The starting design is an 83-residue minibinder with four helices, and the model cannot place it on its target with any certainty. That target is a DUF2787 domain-containing protein from Vibrio. All structures and binding outcomes here come from computation, not experiment.

Target sequence: MQTLSNLGIQPTIFPISKVLKSHLNERLSQYLQASNPAVLSPQTQSITFNFKDTSYTAEEGGFHPVEIMLKRTDSNQPWTLAYITDFAYLGRVYPELERCLDFDFQSGSCFLFPACYWQSLKNNKHASELYALWETAFLQYLEMDSYNQISVRLL

Starting binder, the first reference: GIDSTASSLTILYALLQGLSINPADLREFDRLAEDVIRTGSREAYDALLEFRLRYAERYLDRRGASAEAFDRLRAAYERFRRR

Computed backbone of the complex, before any changes:
């Protein structure tokens, strides 16, 4: 239990669930136990989680890749959630993975396809409602093993 | 909760979040979604959710998903339906 029982993520402008935090803690712990050393370095200032369905293509559909980044300024500071990004194949002629939903808590902004522009998270009831629905779906997909490639990057 | 057409559209949009449906099946999804918008009926909504569940099951089966993953999918679907 010693590697990551509690990341201590600071509150966000939209509440994120304890279930999400628990999943992130568990994934980091699994990564560290396979790593050498099996502990989080005091010098680490960012943790990026990437959840991917390797069979997702524009032609067949599938689960969108998700990236979640945590940051801290130094080892004595609490972790903050920097962003949660969902990607999708959105182009018809040259489909490439593009940002579909982005909740950028660090900058206080969000990108919500199909609007195709950045807007403030502050006083944004639509964004907060969409986030809650998105989180519920993401957690369901995670419990279903929908992401068959999950990676963690420490910097 | 679901209380109007606007709320129904938010729910439908959220159901698409994180899971893209292949183009061949999207026309049927769109038709079912239009029925929800047009009627607002529980029956239309349940049909759309059942379509989504069947799609996700076929997709995961092609990927070789485990029996536990299918059980969790059905459990998640039932929890969502009861809301």
């Amino acid at each position: 239990m010693q590697t990551l029982s509690n990341l201590g993520i600071q509150p966000t402008i939209f509440p994120i669930s304890k279930v999400l935090k628990s999943h992130l803690n568990e994934r980091l712990s699994q990564y560290l136990q396979a790593s050498n050393p099996a502990v989080l370095s005091p010098q680490t200032q960012s943790i990026t989680f990437n959840f991917k369905d390797t069979s997702y293509t524009a032609e067949e559909g599938g689960f969108h890749p998700v990236e979640i980044m945590l940051k801290r300024t130094d080892s004595n500071q609490p972790w903050t959630l920097a962003y949660i990004t969902d990607f999708a194949y959105l182009g018809r002629v040259y489909p490439e993975l593009e940002r579909c939903l982005d909740f950028d808590f660090q900058s206080g902004s969000c990108f919500l396809f199909p609007a195709c522009y950045w807007q403030s998270l502050k006083n944004n009831k639509h964004a907060s409602e969409l986030y809650a629905l998105w989180e519920t779906a993401f957690l369901q997909y995670l419990e279903m093993d929908s992401y068959n490639q999950i990676s963690v990057r420490l910097l | 909760g679901i209380d109007s057409t606007a709320s129904s559209l938010t729910i439908l949009y959220a159901l698409l979040q994180g899971l893209s449906i292949n183009p061949a099946d999207l026309r049927e999804f769109d038709r079912l979604a239009e029925d929800v918008i047009r009627t607002g009926s529980r029956e239309a909504y349940d049909a759309l959710l059942e379509f989504r569940l069947r799609y996700a099951e076929r997709y995961l089966d092609r990927r070789g998903a485990s029996a536990e993953a299918f059980d969790r999918l059905r459990a998640a679907y039932e929890r969502f339906r009861r809301r």

## Step 1: R62F, R63K

Both mutations replace helix 3 arginines that have no reliable contacts yet. The variant is predicted to bind worse. It also lacks a settled position, so contacts cannot explain why.

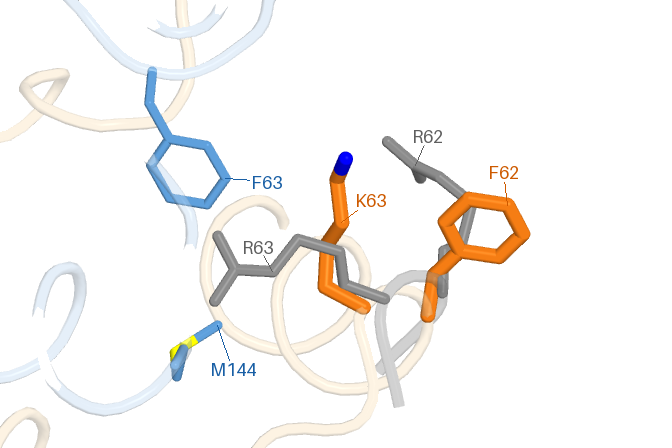
R62F and R63K near target F63 and M144, with old side chains gray, new ones orange and target residues blue. These views use one predicted model apiece and draw its polar contacts as dashes; a bond that most other predictions lack is treated as absent in the text.

## Step 2: A14I, L15Q, P23V

A14I and L15Q alter helix 1 and P23V alters helix 2, all without known partners. This set comes out behind in the prediction. Placement stays uncertain, leaving no structural explanation.

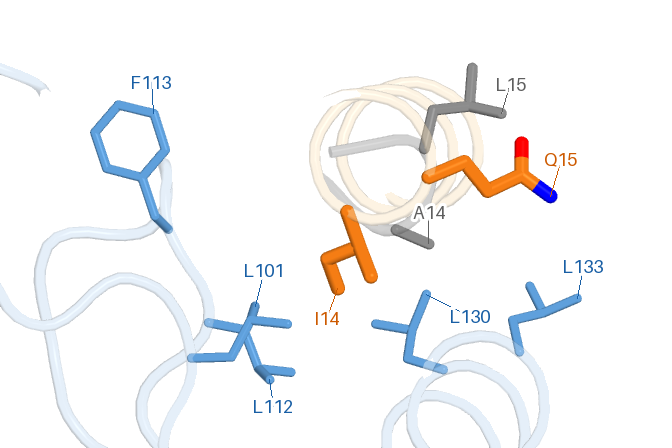
A14I and L15Q with target L101, L112, F113, L130 and L133.

## Step 3: P23R, L73M

P23 in helix 2 and L73 in helix 4 likewise have no defined contacts. With these mutations the design is predicted to bind far more tightly and becomes the reference.

It now docks convincingly. R23 pairs backbones with target E59, lies against E59 and P95, and hydrogen-bonds to the target's R92 backbone. M73 nestles among target F63, Y141 and M144. Unlike proline, arginine has a backbone NH to donate, while flexible methionine suits a hydrophobic patch. Either or both could be responsible.

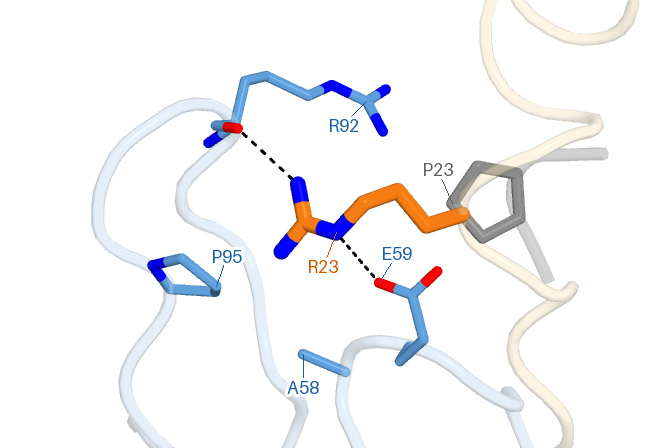
P23R with target A58, E59, R92 and P95.

## Step 4: S7I, T10S, M73E, R79M

S7 has no lasting contact, T10 hydrogen-bonds to target H126, M73 occupies the hydrophobic patch, and R79 grazes target T136. The variant is far inferior by the score, and its docking becomes uncertain. A charge in M73's greasy surroundings is the likeliest culprit, though it is not isolated.

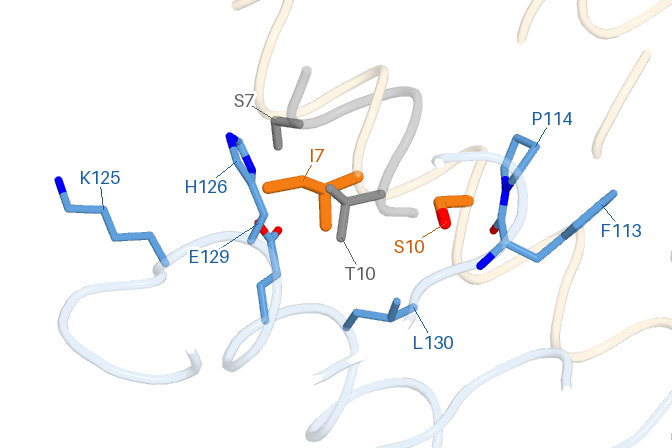
T10S and S7I with target F113, P114, H126, E129 and L130.

## Step 5: A14L, R72Y

A14 rests against target L133, while R72 lies along target E143 and M144, forming a salt bridge with E143. The pair is predicted to bind far more weakly, with no dependable placement. Leucine may overcrowd L133, and tyrosine cannot form the salt bridge.

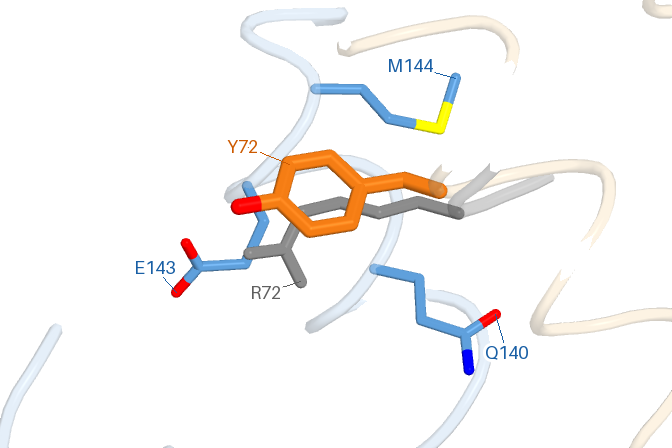
R72Y with target Q140, E143 and M144.

## Step 6: A14V, L16A, S20P, A69V

A14 meets target L133, L16 brushes target H64, and A69 touches target M144. Loop residue S20 hydrogen-bonds to target Y56 and H64 and pairs backbones with G62. The prediction puts this variant far behind, without a settled docking. Proline removes the serine's hydroxyl and backbone NH, and the valines may crowd tight spaces.

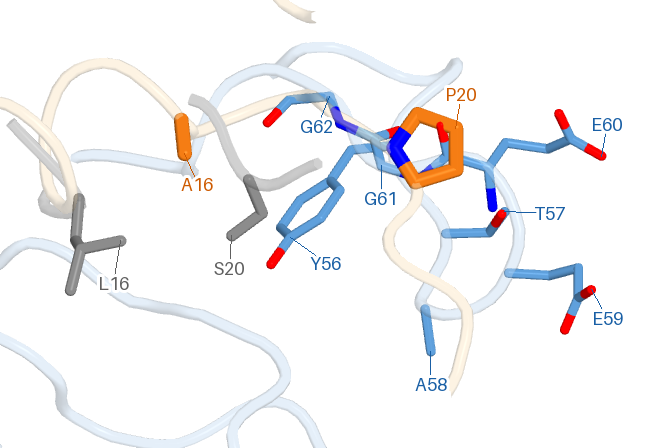
S20P and L16A with target Y56 and the stretch through G62.

## Step 7: L19F

L19, in the loop after helix 1, contacts target G62, F63 and Y141. This single mutation is predicted to bind better and is carried forward.

F19 keeps G62 and F63 but leaves Y141. Binder Y59 gains target G61 and binder A76 gains target Q140, while binder Y55 loses a hydrogen bond. A flat ring probably fits well against the glycine and neighboring phenylalanine.

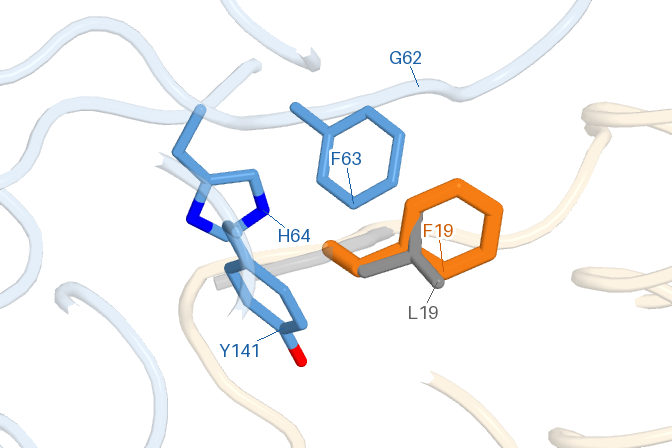
L19F with target G62, F63, H64 and Y141.

## Step 8: T5R, Q17A, N22P

T5 makes no steady contact. Q17 touches target C100 and L101 and hydrogen-bonds to the F113 backbone, and N22 sits against target E60. Together the mutations are predicted to bind far worse.

R5 finds no partner, A17 moves to target W134 and Y141, and P22 stays by E60. Binder Y55 loses its bond to target E60's backbone, and binder Y59 and R72 lose some packing. Proline may distort the loop, but the causes are not separated.

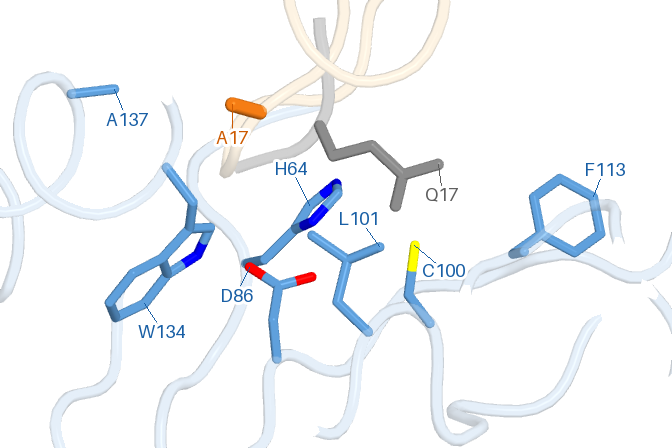
Q17A with target H64, C100, L101, F113 and W134.

## Step 9: T10K, Y59K, R72K, R79Q

T10 touches target L130, R72 bridges to target E143, and R79 rests on target T136. Y59, in helix 3, hydrogen-bonds to target D53 and covers G61, G62 and F63. This combination comes out far behind in the prediction and no longer docks reliably. Lysine probably replaces Y59's ring poorly and may be unwelcome beside L130.

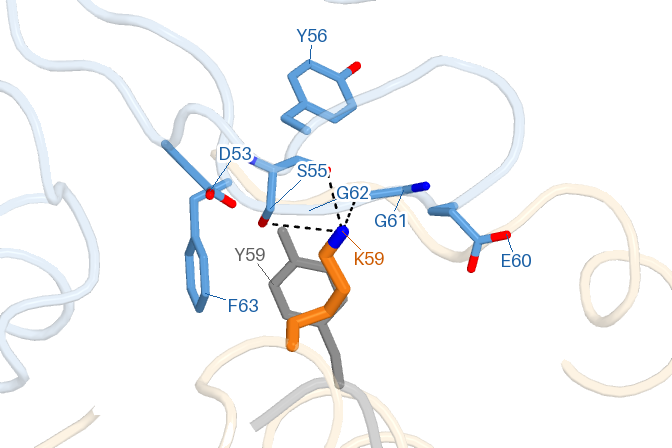
Y59K with target D53, S55, G61, G62 and F63.

## Step 10: T10V, Y13Q, I21V, F29D

T10 contacts target L130, Y13 leans on target P114, I21 skims target G61, and F29 has no steady partner. The variant is superior by the score and takes over as the reference.

V10 lies against target H126, E129 and L130. Q13 touches L130 and hydrogen-bonds to H126 and the backbones of target L112 and F113. V21 and D29 contribute little contact, and binder S20 loses target Y56. The helix 1 pair plausibly drives the gain, since valine suits the leucine and glutamine's amide can both donate and accept hydrogen bonds.

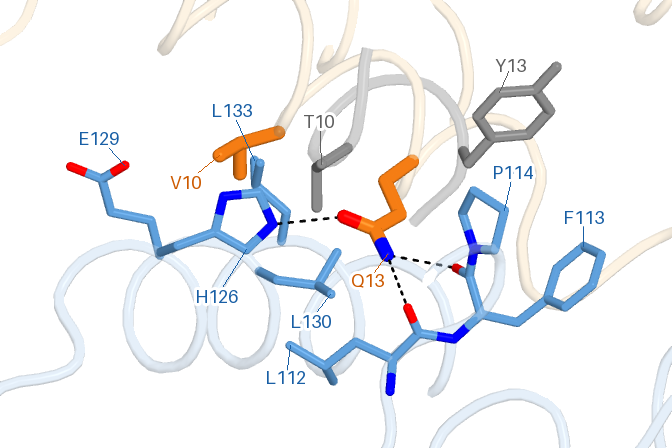
Y13Q and T10V with target L112, F113, P114, H126, E129 and L130.

## Step 11: R23E, L26Y, A69E

R23 bonds to the backbones of target E59 and R92, L26 rests against that R92, and A69 touches target M144. Binding is predicted to be far weaker.

Y26 keeps its contact. E23 retains backbone pairing but loses the R92 bond and puts its charge near target E59, while E69 approaches target D145. Repulsion between these acids is a likely cause.

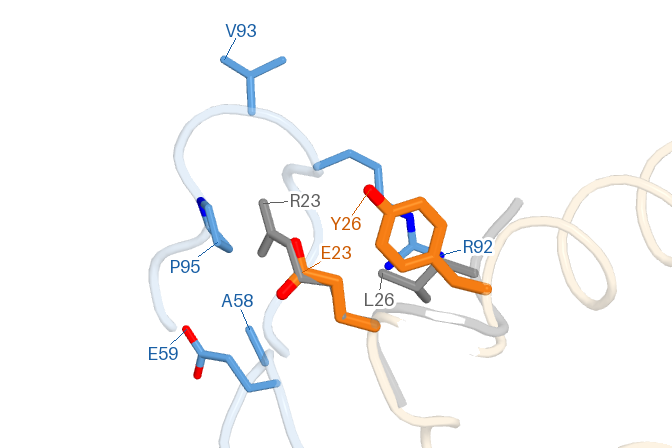
R23E and L26Y with target A58, E59, R92 and P95.

## Step 12: F19Y, N22D, Y55R, Y59H

F19 contacts target G62 and F63, N22 and Y55 engage target E60, and Y59 spans target D53 and G61 to F63. By the score, the result is far inferior.

The binder shifts. Y19 adds target Y141, D22 sits beside acidic E60, R55 finds no partner, and H59 keeps D53 and gains S55 but leaves G61. Binder Q13 and G18 each lose a hydrogen bond, suggesting the disturbance spreads along the interface.

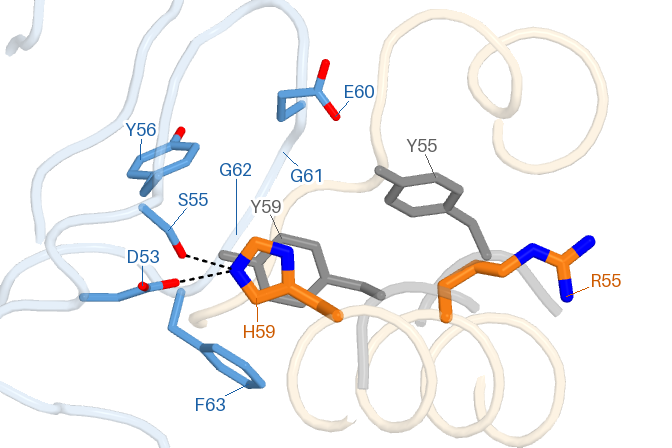
Y59H and Y55R with target D53, S55, E60, G61, G62 and F63.

## Step 13: N22P

N22 lies against target E60. Proline alone is predicted to bind more weakly.

P22 keeps that contact, and binder S20 and R23 even gain some, but binder Q13 loses its bond to target H126. The contacts give no clear explanation. A stiffer loop may be the cost, which would also fit step 8.

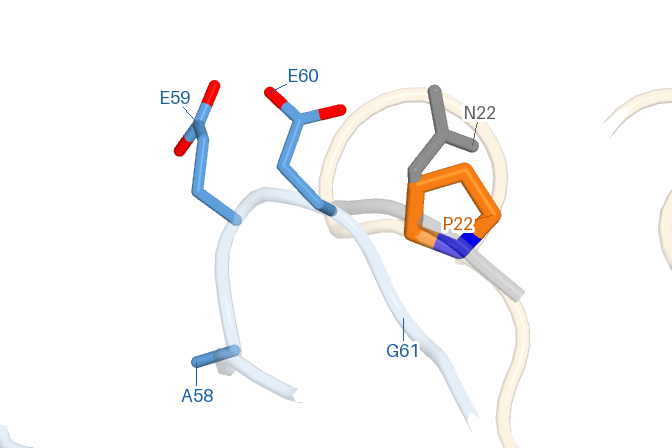
N22P with target A58, E59, E60 and G61.

## Step 14: G18S

Loop residue G18 hydrogen-bonds through its backbone to target H64. The mutant is predicted to bind far worse.

S18 keeps the backbone pairing, loses the other bond to H64 and presses against target Y141. Binder Q17 gains contacts, while binder R79 leaves target T136. There may be no room for a side chain here, or the loop may need a conformation that glycine adopts most easily.

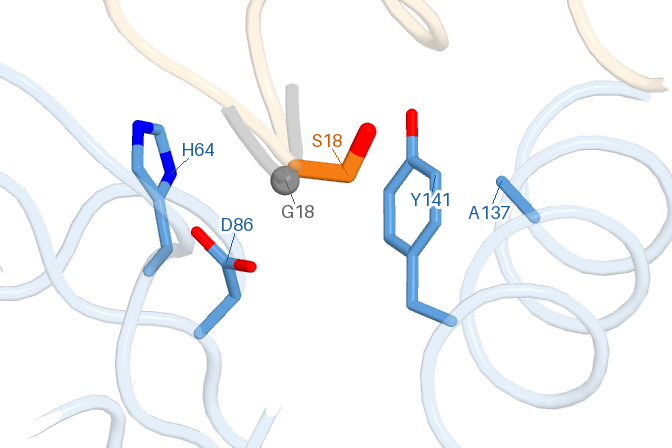
G18S with target H64, D86, A137 and Y141.

## Step 15: I11V, L26I, A76V, R79L

I11 brushes target L133, and L26, A76 and R79 rest against target R92, Q140 and T136, respectively. Predicted binding is about unchanged, so the reference stays.

V11 and I26 keep their partners, V76 adds target A137 and Y141, and L79 adds L133. Binder R72 loses its salt bridge, which may offset the extra packing.

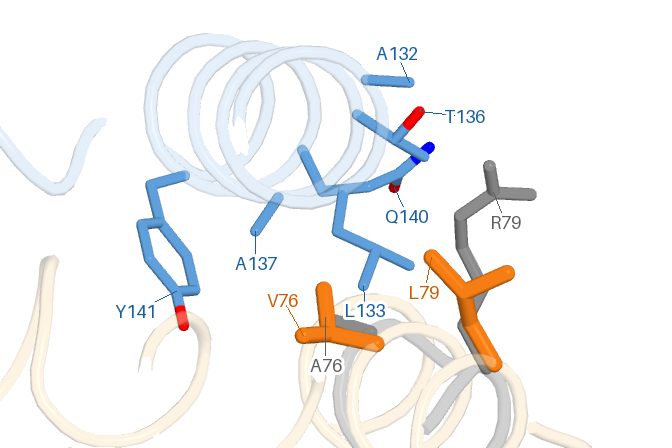
A76V and R79L with target L133, T136, A137, Q140 and Y141.

## Step 16: Q13L, A69S

Q13 hydrogen-bonds to target L112, F113 and H126, and A69 contacts target M144. The pair falls far behind in the prediction.

S69 still touches M144, but L13 only skims target L130, and binder G18 loses a bond to target H64. Leucine's side chain cannot hydrogen-bond, which probably explains much of the drop.

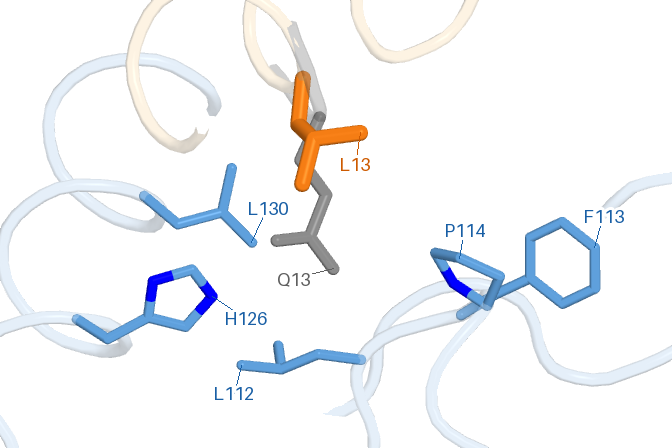
Q13L with target L112, F113, P114, H126 and L130.

## Step 17: L26M, R62G, M73Q

L26 touches target R92, R62 forms a salt bridge with target E60, and M73 sits among target F63, Y141 and M144. This variant is predicted to bind far more weakly.

M26 keeps its contact and G62 has none. Q73 hydrogen-bonds to Y141 but abandons F63 and M144. As in step 4, a polar residue seems ill-suited there, though the lost salt bridge and a glycine within helix 3 could also matter.

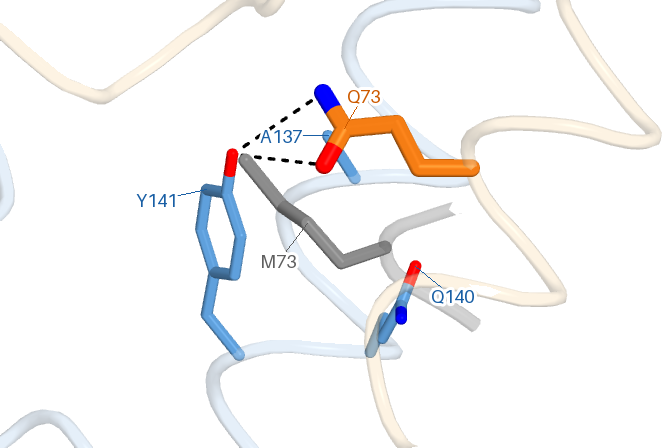
M73Q with target A137, Q140 and Y141.

## Step 18: L16Q, Q17A, D71E

L16 grazes target H64, Q17 touches target L101, and D71 has no steady partner. The set comes out ahead in the prediction and becomes the reference.

All three keep the same contacts or lack of them, so the gain is unexplained. Q17A also appeared in step 8, so that drop probably came from its companions or the different background.

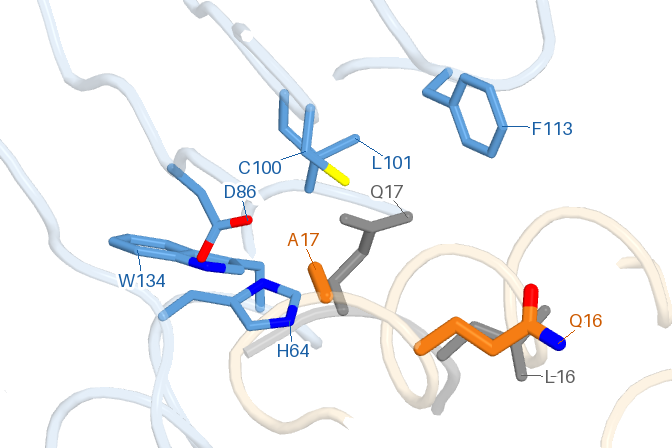
Q17A and L16Q with target H64, C100, L101, F113 and W134.

## Step 19: Q13R, R23A, F80L

Q13 bonds to target L112, F113 and H126, R23 to target E59 and R92, and F80 rests on target A137. The variant is predicted to bind far worse.

R13 retains only packing against target P114, A23 keeps E59 but loses R92, and L80 loses contact. Binder G18 also drops bonds to target H64 and D86. The scattered hydrogen-bond losses probably add up.

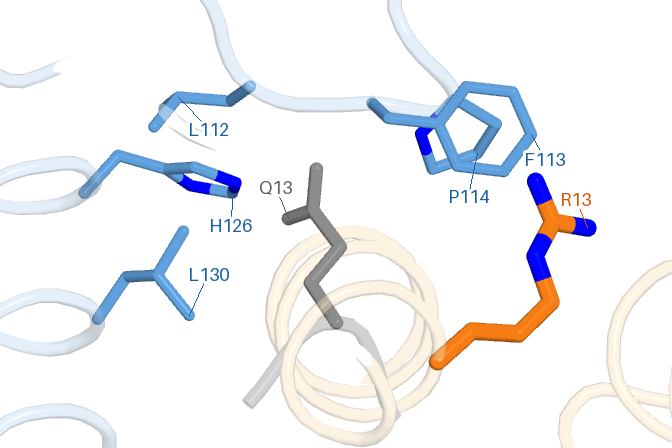
Q13R with target L112, F113, P114, H126 and L130.

## What the predictions favor

The best design comes from step 18. It carries T10V, Y13Q, L16Q, Q17A, L19F, I21V, P23R, F29D, D71E and L73M, has a confidently modelled interface, and is predicted to bind far more tightly than the start.

Final binder: GIDSTASSLVILQALQAGFSVNRADLREDDRLAEDVIRTGSREAYDALLEFRLRYAERYLDRRGASAEAFERMRAAYERFRRR

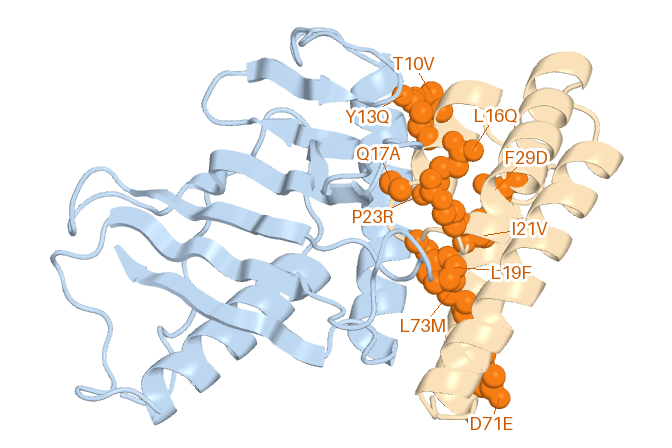
The final complex, with the target pale blue, the binder pale orange and side chains that differ from the start as orange spheres.

In helix 1, the predictions favor valine at 10 against target L130, glutamine at 13 bonding to target L112, F113 and H126, and a small alanine at 14 beside target L133. The following loop runs along target E60 to H64 and does best with glycine at 18, phenylalanine at 19 and serine at 20. Arginine at 23 suits the site by target E59 and R92.

In helices 3 and 4, they favor tyrosine at 59 over target G61 to F63, and hydrophobic methionine at 73 among target F63, Y141 and M144. The arginines at 62, 63 and 72 pair with target E60, D53 and E143, respectively.

They disfavor proline at binder positions 20 and 22, serine at 18, bulk at 14, acids at 23 and 69, and polar residues at 73. Only L19F, N22P and G18S were tried alone, so the other preferences are inferred from grouped mutations and modelled contacts.